Designing an antibody Fv against a bacterial MerR family transcriptional regulator

The surface this antibody covers is mostly helical, with a short stretch of loop, and mixes acidic side chains with hydrophobic patches and polar amides. It belongs to a bacterial MerR family transcriptional regulator, possibly just one domain of it. All structures and binding changes described here come from computation, and none has been checked by experiment.

Target sequence: MTKQQHRIEITTLCRHYQVERTFFSLLSDIGLIETITIQDSLYVDETDIRLIDKIIRLHRELNINPEGIDVIINLLDRIDDLEQQLTASQNRLGLYENN

Starting antibody: VH: QVQLQESGPGLVKPSETLSLTCTVSGGSIIEPGISWGWIRQPPGKGLEWIGSINYTGNPVYNPSLKSRVTISVDTSKNQFSLKMNSMTAADTAVYYCAREDRIFFGVPFLRRQDFVGYWGQGTLVTVSS VL: QSALTQPPSVSGAPGQRVAISCTGSSAYKLRYSAIHWYQQLPRTAPKLLIYGDTLRNSGVPDRFSGSQSGTSASLVITGLQPEDEADYFCQSYKSRKKRQVFGTGTKVTVL

A model of the two together, with the target as the first chain:
């Protein structure tokens, strides 16, 4: 990386959120987060912290396992995509019906 | 049939900014579920994704290039653009614009899986004194 | 960031079967990703062959097929033809990061 370091070590997150490294390994394995190995240590990009915080809250406050959290996040992405499609369709109807 | 055509200079001096435009014909740039991308290929080498943007103007960039890349849309001209600052000889490549189509794919549950449905012809950009 | 690794080249005689692998790494696993494939004929832009692991793009002959096992993906060309001589690239998408990731590329030579 040639950029400013904007990464957080997994061990720091484990201490902060009080979870085991295996929790983050599972999130990485299912593709929910991305980890980077630097000199035998695992890191996440700091821009992922909002997502990680949401994942932890779903896990702890709603007792949802990581596989279920993955489903939720992907469904939210699908909803966003459908909302974009709906808005575009409504705009095209407006173009068709105006004038 | 959707068609994409790159335009811009073929020669850029070191340290200067590359500016390319992609004109979309046969379809609208404001189509939902579509992203518009830039991909480059150094001579004799592989493909490198530079970044993508949707019609609402929300770009995403390759982290290795993010500090010097800007992608934008001009919906009134049905075009999108690439600016890349601080060009060096290593940036000499064919630059492609692209339409990125979307599917939702996966087990146990669906994930967004974008792919390049349509490619421009490519334009060679040489960085030379 | 993490590369998708392909063999640099494969070859086969006309009519033969060739397979091109696309392998992730410990940092980039394929289990929850679709793999897409592109053909790039000499001095031309790439074009889409296969998307979603197995789905052929419009106009692509059925002698091209794709598959994925979670640790690697494969593009298979049966009945190899001289016009199949090209570079082939796999590509995945990091859905959380909205990033395209291309494989290293494979040159197919028809003997």
């Amino acid at each position: 990386m040639t950029k400013q370091q904007h990464r957080i070590e997994i061990t720091t997150l484990c201490r902060h959120y009080q979870v085991e490294r295996t929790f983050f390994s599972l999130l990485s394995d299912i593709g929910l987060i991305e980890t980077i190995t630097i000199q035998d240590s695992l890191y996440v990009d700091e821009t992922d912290i909002r997502l990680i915080d949401k994942i932890i809250r779903l896990h702890r406050e709603l007792n949802i396992n990581p596989e279920g959290i993955d489903v939720i996040i992907n469904l939210l992405d699908r909803i966003d995509d459908l909302e974009q499609q709906l808005t575009a369709s409504q705009n095209r109807l407006g173009l068709y019906e105006n004038n | 049939q959707v068609q994409l055509q790159e335009s811009g200079p073929g020669l850029v001096k070191p340290s200067e900014t590359l500016s390319l435009t992609c004109t979309v014909s046969g379809g609208s740039i404001i189509e939902p579920g579509i992203s518009w991308g830039w991909i480059r290929q150094p001579p004799g080498k592989g493909l490198e994704w530079i970044g993508s943007i949707n019609y609402t103007g929300n770009p995403v960039y390759n982290p290795s290039l993010k500090s010097r890349v800007t992608i934008s849309v001009d919906t009134s001209k049905n075009q999108f653009s690439l600016k890349m600052n601080s060009m060096t000889a290593a940036d000499t490549a064919v630059y492609y614009c692209a339409r990125e189509d979307r599917i939702f794919f996966g087990v146990p549950f669906l994930r967004r899986q974008d792919f390049v449905g349509y490619w421009g012809q490519g334009t060679l950009v040489t960085v030379s004194s | 960031q993490s590369a998708l690794t392909q063999p640099p080249s494969v070859s086969g005689a006309p009519g033969q079967r060739v397979a091109i692998s696309c392998t992730g790494s410990s940092a980039y696993k394929l289990r929850y990703s679709a793999i897409h494939w592109y053909q790039q004929l000499p001095r031309t832009a790439p074009k889409l062959l296969i998307y979603g692991d197995t789905l052929r793009n419009s106009g692509v002959p059925d002698r091209f097929s794709g598959s994925q096992s979670g640790t690697s993906a494969s593009l298979v060309i049966t009945g190899l033809q001289p016009e199949d001589e090209a570079d082939y690239f796999c590509q995945s998408y990091k859905s959380r990061k909205k990033r395209q990731v291309f494989g290293t590329g494979t040159k197919v030579t028809v003997l």

Numbering runs sequentially along each chain, not by an antibody convention. Antibody residues are marked heavy or light, and all others are the target's. Each trial is compared with the parent sequence, the best design up to that point.

1. What does heavy Tyr55Trp/Thr56Arg do in CDR-H2? It is predicted to strengthen binding. Heavy Tyr55 only grazes Gln84, while tryptophan rests against both Gln84 and Ala88. Heavy Thr56 has no lasting contact, while arginine reaches Gln84. The larger side chains probably cover more of this helix, though their contributions cannot be separated. Both enter the parent sequence.

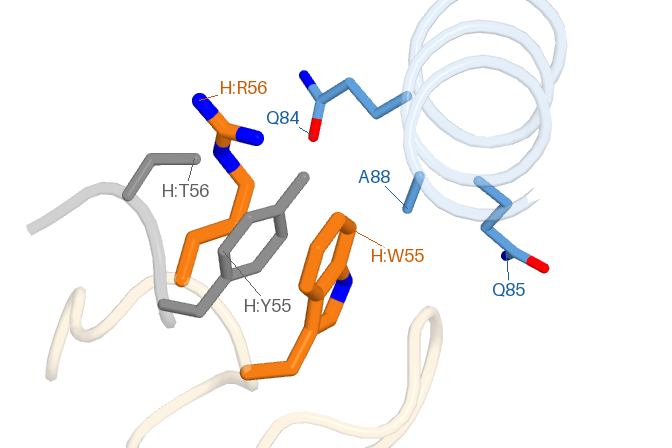
Heavy Tyr55Trp/Thr56Arg beside Gln84, Gln85 and Ala88, with old side chains in gray, new ones in orange and target residues in blue. Throughout, dashed lines are the polar contacts of just the one model drawn; the text goes by what most predictions agree on, which may be fewer bonds.

2. How does heavy Pro32Val/Arg56Lys fare? The pair is expected to reduce affinity. In CDR-H1, heavy Pro32 touches Gln85 and Ala88, but valine keeps only Gln85. Lysine stays against Gln84 and adds a hydrogen bond to it, yet heavy Trp55 also loses Ala88. Uncovering that alanine may cost more than the new bond returns. The parent sequence stays.

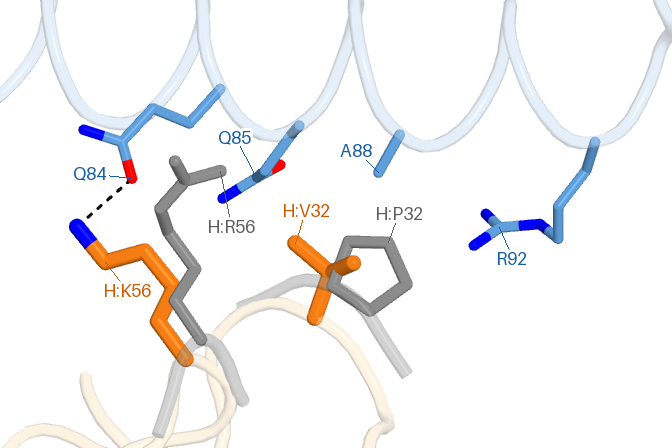
Heavy Pro32Val/Arg56Lys with Gln84, Gln85, Ala88 and Arg92.

3. What follows from heavy Arg56Ser/Arg111Gln? Weaker binding is predicted. In the parent sequence, heavy Arg56 lies against Gln84, and heavy Arg111 in CDR-H3 forms a salt bridge with Asp70 and a hydrogen bond to the Ile30 backbone. The variant cannot be placed reliably, so its contacts are unknown, but neutral glutamine could not supply that salt bridge. Neither substitution is kept.

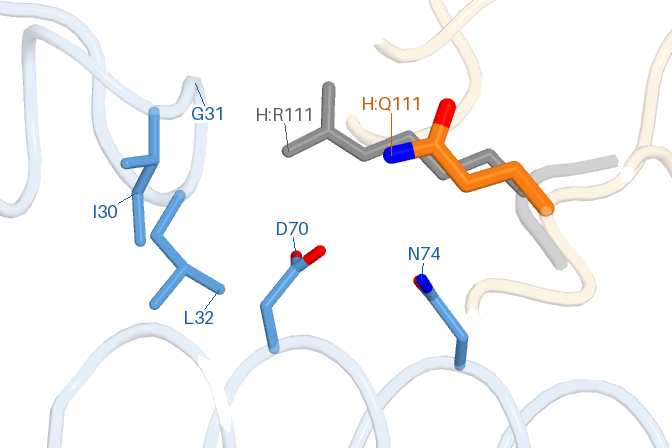
Heavy Arg111Gln near Ile30, Asp70 and Asn74.

4. What happens with heavy Leu110Phe and light Ser95Asn? Together they are expected to enhance affinity. Heavy Leu110 touches Leu75, and the broader phenylalanine ring spans both Val71 and Leu75, a natural match for a hydrophobic patch. In CDR-L3, light Ser95 has no stable partner, whereas asparagine hydrogen bonds to Asn74. Either or both could account for the gain, and both are carried forward.

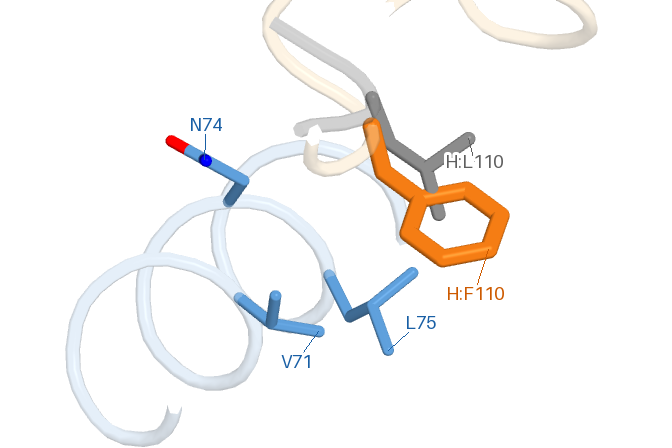
Heavy Leu110Phe beside Val71, Asn74 and Leu75.

5. Does heavy Glu31Asn/Phe105Trp change the picture? It is predicted to weaken binding. Heavy Glu31 and Phe105 only brush Arg92 and Arg78, respectively, and neither replacement holds a contact. Elsewhere, heavy Trp55 loses Ala88 and heavy Phe110 loses Val71, while new contacts form with Gln84, Asp81 and Glu34. These mixed changes offer no clear explanation. The parent sequence is retained.

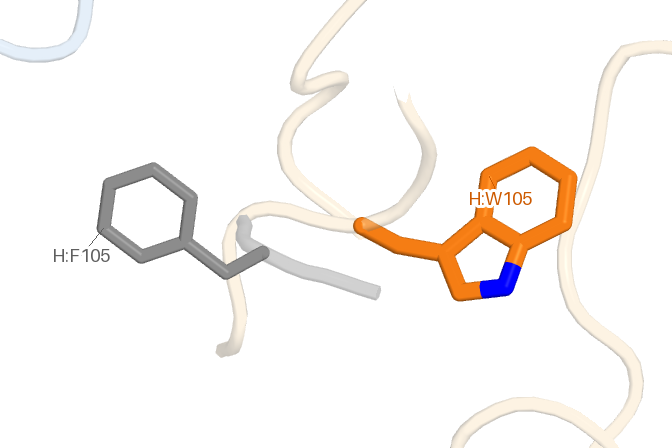
Heavy Phe105Trp, with the earlier antibody superimposed on the new pose and no target residue near enough to draw.

6. Where does heavy Phe104Lys/Arg111Asn lead? A large loss of affinity is expected. No trustworthy pose emerges, so only the old contacts can guide us. Lysine would put a positive charge where heavy Phe104 leans on Arg78, and asparagine lacks the charge and reach that heavy Arg111 uses at Asp70 and Ile30. The variant is set aside.

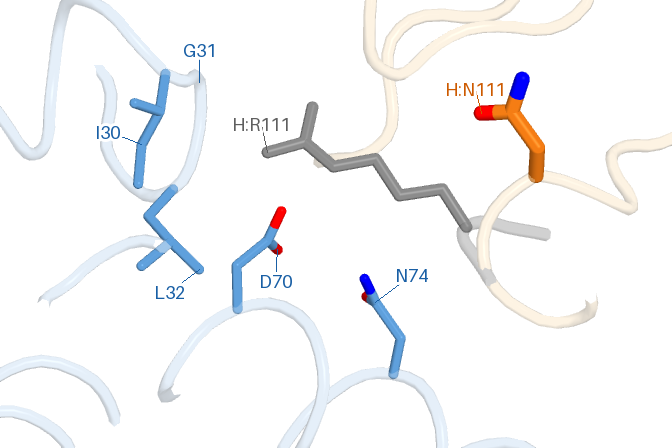
Heavy Arg111Asn, with the variant superimposed on the earlier pose, near Ile30, Asp70 and Asn74.

7. What comes of heavy Arg56Ser with light Arg96Tyr? The combination is predicted to weaken binding greatly. Serine gives up the Gln84 contact. Light Arg96 touches Leu32 and forms a salt bridge with Asp77, whereas tyrosine lies against Ile33, Glu34 and Asp48, hydrogen bonding to the last. Heavy Phe109 also loses its Glu67 contact and its backbone hydrogen bond to Asn74. The new contacts apparently cannot offset these losses, and the parent sequence stands.

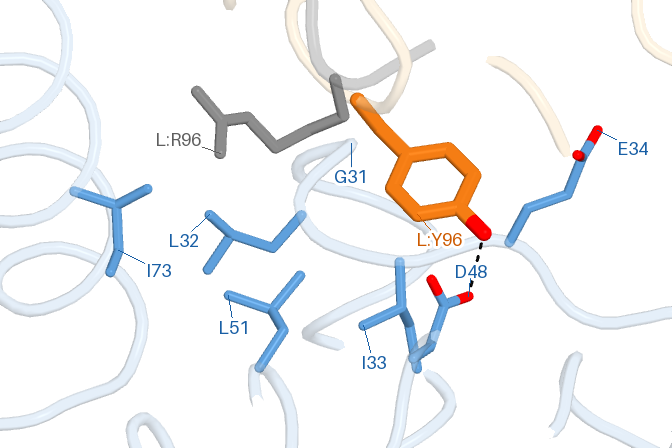
Light Arg96Tyr among Leu32, Ile33, Glu34 and Asp48.

8. How does heavy Phe104Glu/Phe109Asp affect the complex? It is expected to reduce affinity sharply. Glutamate still lies against Arg78, as heavy Phe104 does. Aspartate, however, keeps none of the contacts of heavy Phe109, which touches Glu67 and Val71 and bonds through its backbone to Asn74. A small acidic group seems poorly suited to a spot bordered by glutamate and valine. Both substitutions are dropped.

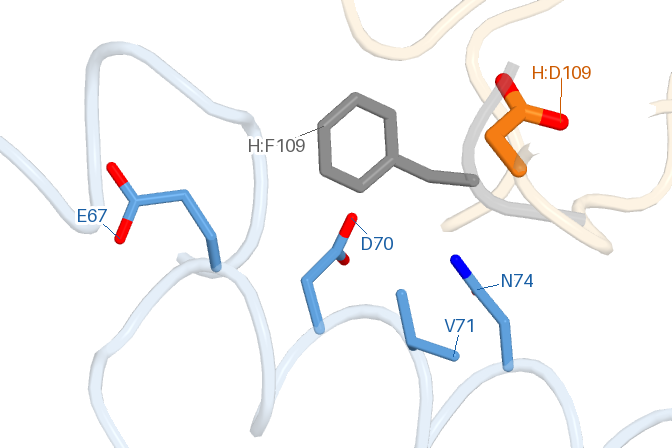
Heavy Phe109Asp near Glu67, Asp70, Val71 and Asn74.

9. What about heavy Trp55Phe with light Asn95Arg? Much weaker binding is predicted. In the parent sequence, heavy Trp55 covers Gln84, Gln85 and Ala88, and light Asn95 hydrogen bonds to Asn74. The smaller ring might cover less, and arginine might crowd the asparagine's site, but the variant's position is too uncertain to tell. The parent sequence is unchanged.

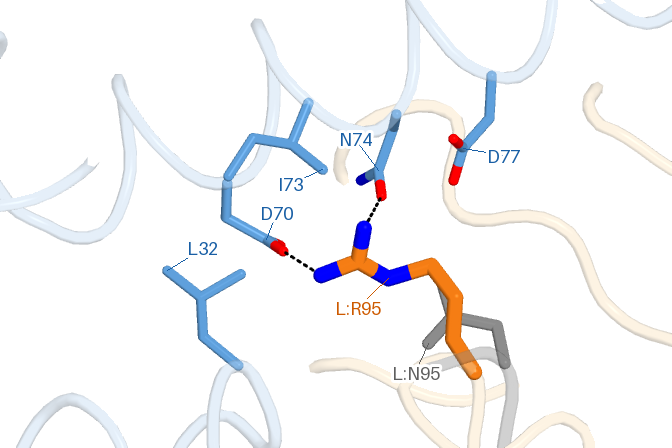
Light Asn95Arg near Asp70, Ile73, Asn74 and Asp77.

10. What is the effect of heavy Phe110Arg with light Arg96His? The pair is expected to reduce affinity substantially. Arginine trades the hydrophobic contacts with Val71 and Leu75 for a place near the like charge of Arg78. Histidine keeps Leu32, adds Ile73 and hydrogen bonds to Asp70 and Asn74, but lacks the Asp77 salt bridge. The antibody shifts, and heavy Pro32 and Phe109 lose contacts. Repulsion and the missing salt bridge may both contribute, and neither substitution is adopted.

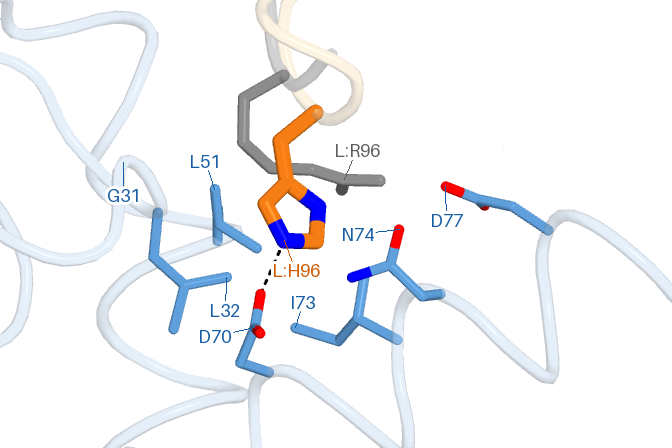
Light Arg96His with Leu32, Asp70, Ile73, Asn74 and Asp77.

11. How do heavy Glu31Val and light Tyr32Ile turn out? They are predicted to weaken binding markedly. Heavy Glu31 only skims Arg92, while light Tyr32 in CDR-L1 sits against Ile30. Losing either the charge or the aromatic ring could matter, but without a dependable pose the cause remains open. The parent sequence continues.

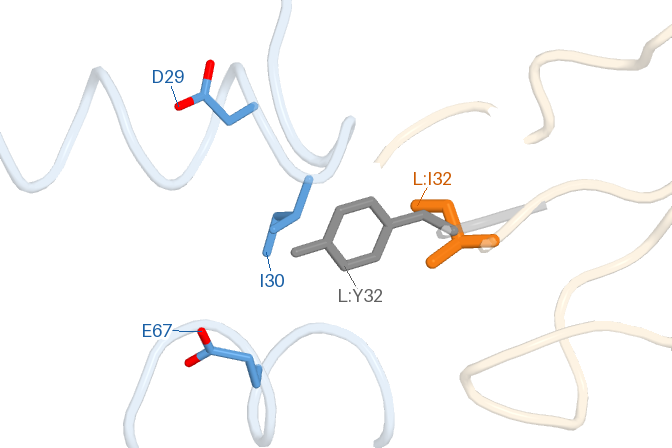
Light Tyr32Ile near Asp29, Ile30 and Glu67.

12. What does light Arg96Asn/Arg99Gln bring? A steep fall in affinity is expected. Light Arg96 touches Leu32 and pairs with Asp77, and light Arg99 pairs with Glu34. The variant has no reliable placement, but its shorter, neutral amides cannot form these salt bridges, which is a plausible cause. Both arginines remain in the parent sequence.

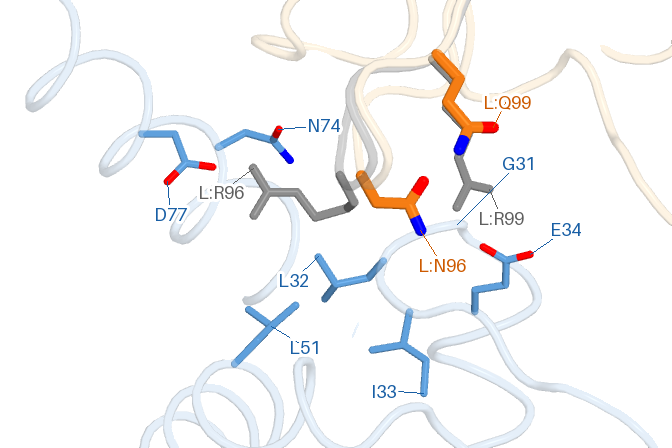
Light Arg96Asn/Arg99Gln near Leu32, Glu34, Asn74 and Asp77.

13. What results from heavy Phe105Trp/Val107Pro? Stronger binding is predicted. Heavy Phe105 just brushes Arg78, and heavy Val107 and both replacements have no lasting target contact. Heavy Phe109 loses Glu67 and Val71, and heavy Phe110 loses Val71, so the contacts do not explain the gain. Proline might favor a useful CDR-H3 shape, but that is conjecture. The same tryptophan appears in the unfavorable pair of trial 5, and neither trial isolates it. Both substitutions join the parent sequence.

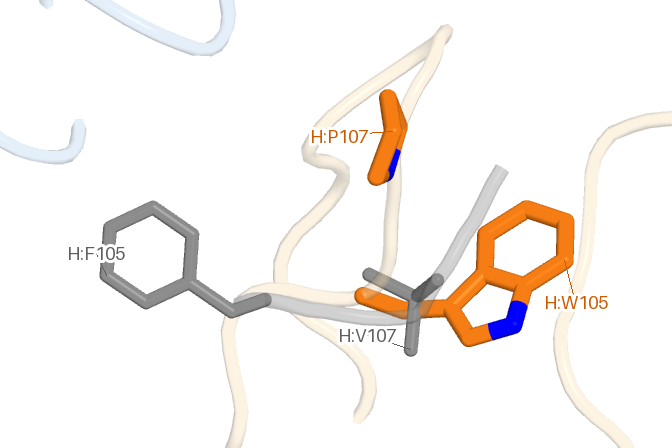
Heavy Phe105Trp/Val107Pro, with the earlier antibody superimposed on the new pose and no target residue near enough to draw.

14. How does heavy Phe109Thr/Gly117Asp compare? It is expected to reduce affinity. The backbone hydrogen bond from heavy Phe109 to Asn74 disappears, and threonine only grazes Asp70, Val71 and Asn74. Heavy position 117 has no stable contact in either form, and light Tyr32 loses a hydrogen bond to Glu67. Since a backbone bond is lost, the loop may be sitting differently. The pair is not kept.

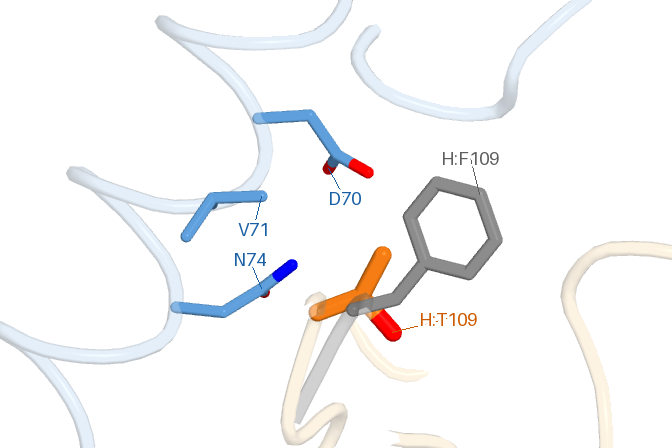
Heavy Phe109Thr beside Asp70, Val71 and Asn74.

15. What do heavy Arg111Glu and light Lys97Tyr do? They are predicted to weaken binding considerably. Glutamate still touches Asn74 but loses the bonds to Asp70 and Ile30. Light Lys97 touches Glu34 and forms a salt bridge with Asp48, while tyrosine lies along Ile33, Glu34 and Asp48, hydrogen bonding to Asp48 and the Glu34 backbone. The pose moves, and heavy Phe109, heavy Phe110 and light Tyr32 lose contacts, though heavy Phe109 regains Val71. Giving up positive charge on this acidic surface is a likely cause. The parent sequence holds.

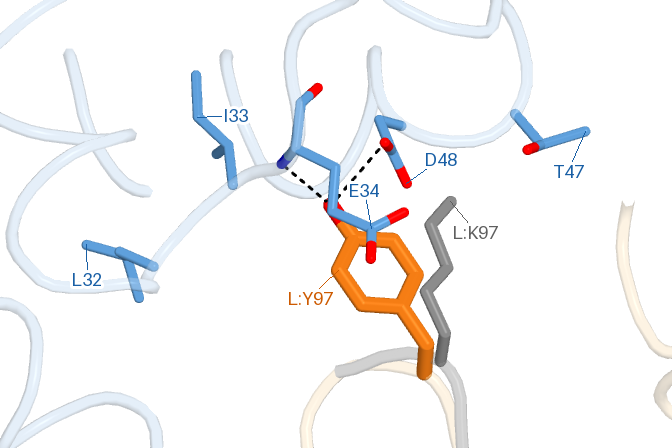
Light Lys97Tyr with Ile33, Glu34 and Asp48.

16. What happens with heavy Gly106Ala and light Lys97Arg? Affinity is expected to drop greatly. Arginine keeps the Asp48 salt bridge and adds another with Glu34, and heavy Phe110 regains Val71. Neither glycine nor alanine holds a target contact, so the contacts leave the loss unexplained. CDR-H3 may need glycine's backbone freedom, but the two substitutions are not tested separately. Neither is carried forward.

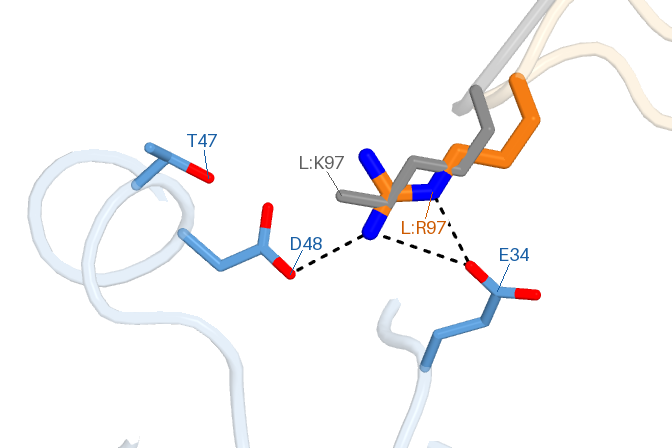
Light Lys97Arg beside Glu34, Thr47 and Asp48.

The best design overall comes from trial 13 and carries heavy Tyr55Trp/Thr56Arg/Phe105Trp/Val107Pro/Leu110Phe and light Ser95Asn. It is predicted to bind much more strongly than the starting antibody, with moderate confidence in the modelled interface.

Final antibody: VH: QVQLQESGPGLVKPSETLSLTCTVSGGSIIEPGISWGWIRQPPGKGLEWIGSINWRGNPVYNPSLKSRVTISVDTSKNQFSLKMNSMTAADTAVYYCAREDRIFWGPPFFRRQDFVGYWGQGTLVTVSS VL: QSALTQPPSVSGAPGQRVAISCTGSSAYKLRYSAIHWYQQLPRTAPKLLIYGDTLRNSGVPDRFSGSQSGTSASLVITGLQPEDEADYFCQSYKNRKKRQVFGTGTKVTVL

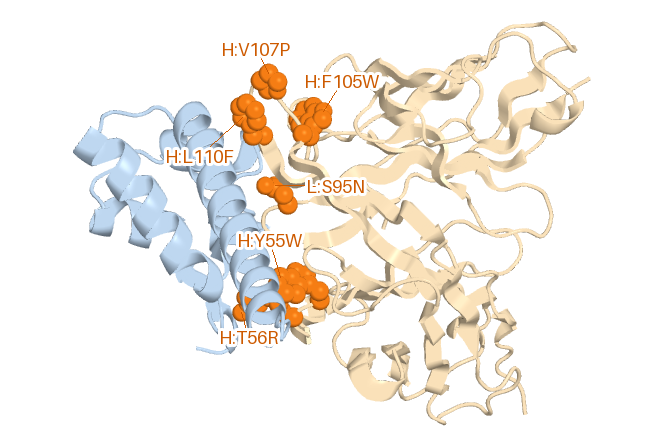
The whole final complex, with the target in pale blue, the antibody in pale orange and side chains that differ from the start as orange spheres.

The predictions favor positive side chains facing this target's acidic residues: heavy Arg111 at Asp70, heavy Arg102 at Asp81, light Arg96 at Asp77, light Lys97 at Asp48, and light Lys94 and Arg99 at Glu34. They also favor aromatic cover, with heavy Trp55 over Gln84, Gln85 and Ala88 (flanked by heavy Pro32 and Arg56), heavy Phe104 against Arg78 and Asp81, heavy Phe110 on Leu75, and light Tyr32 at Ile30 and Glu67. Asn74 takes hydrogen bonds from light Asn95 and the backbone of heavy Phe109.

Because every trial pairs substitutions, advice on any single position is an inference. The predictions argue against replacing heavy Arg111 or light Arg96, placing positive charge near Arg78, or shrinking heavy Phe109 to a small polar residue. They also favor caution at heavy positions 105 to 107, where changes accompany both gains and losses in predicted affinity without any steady contact with the target.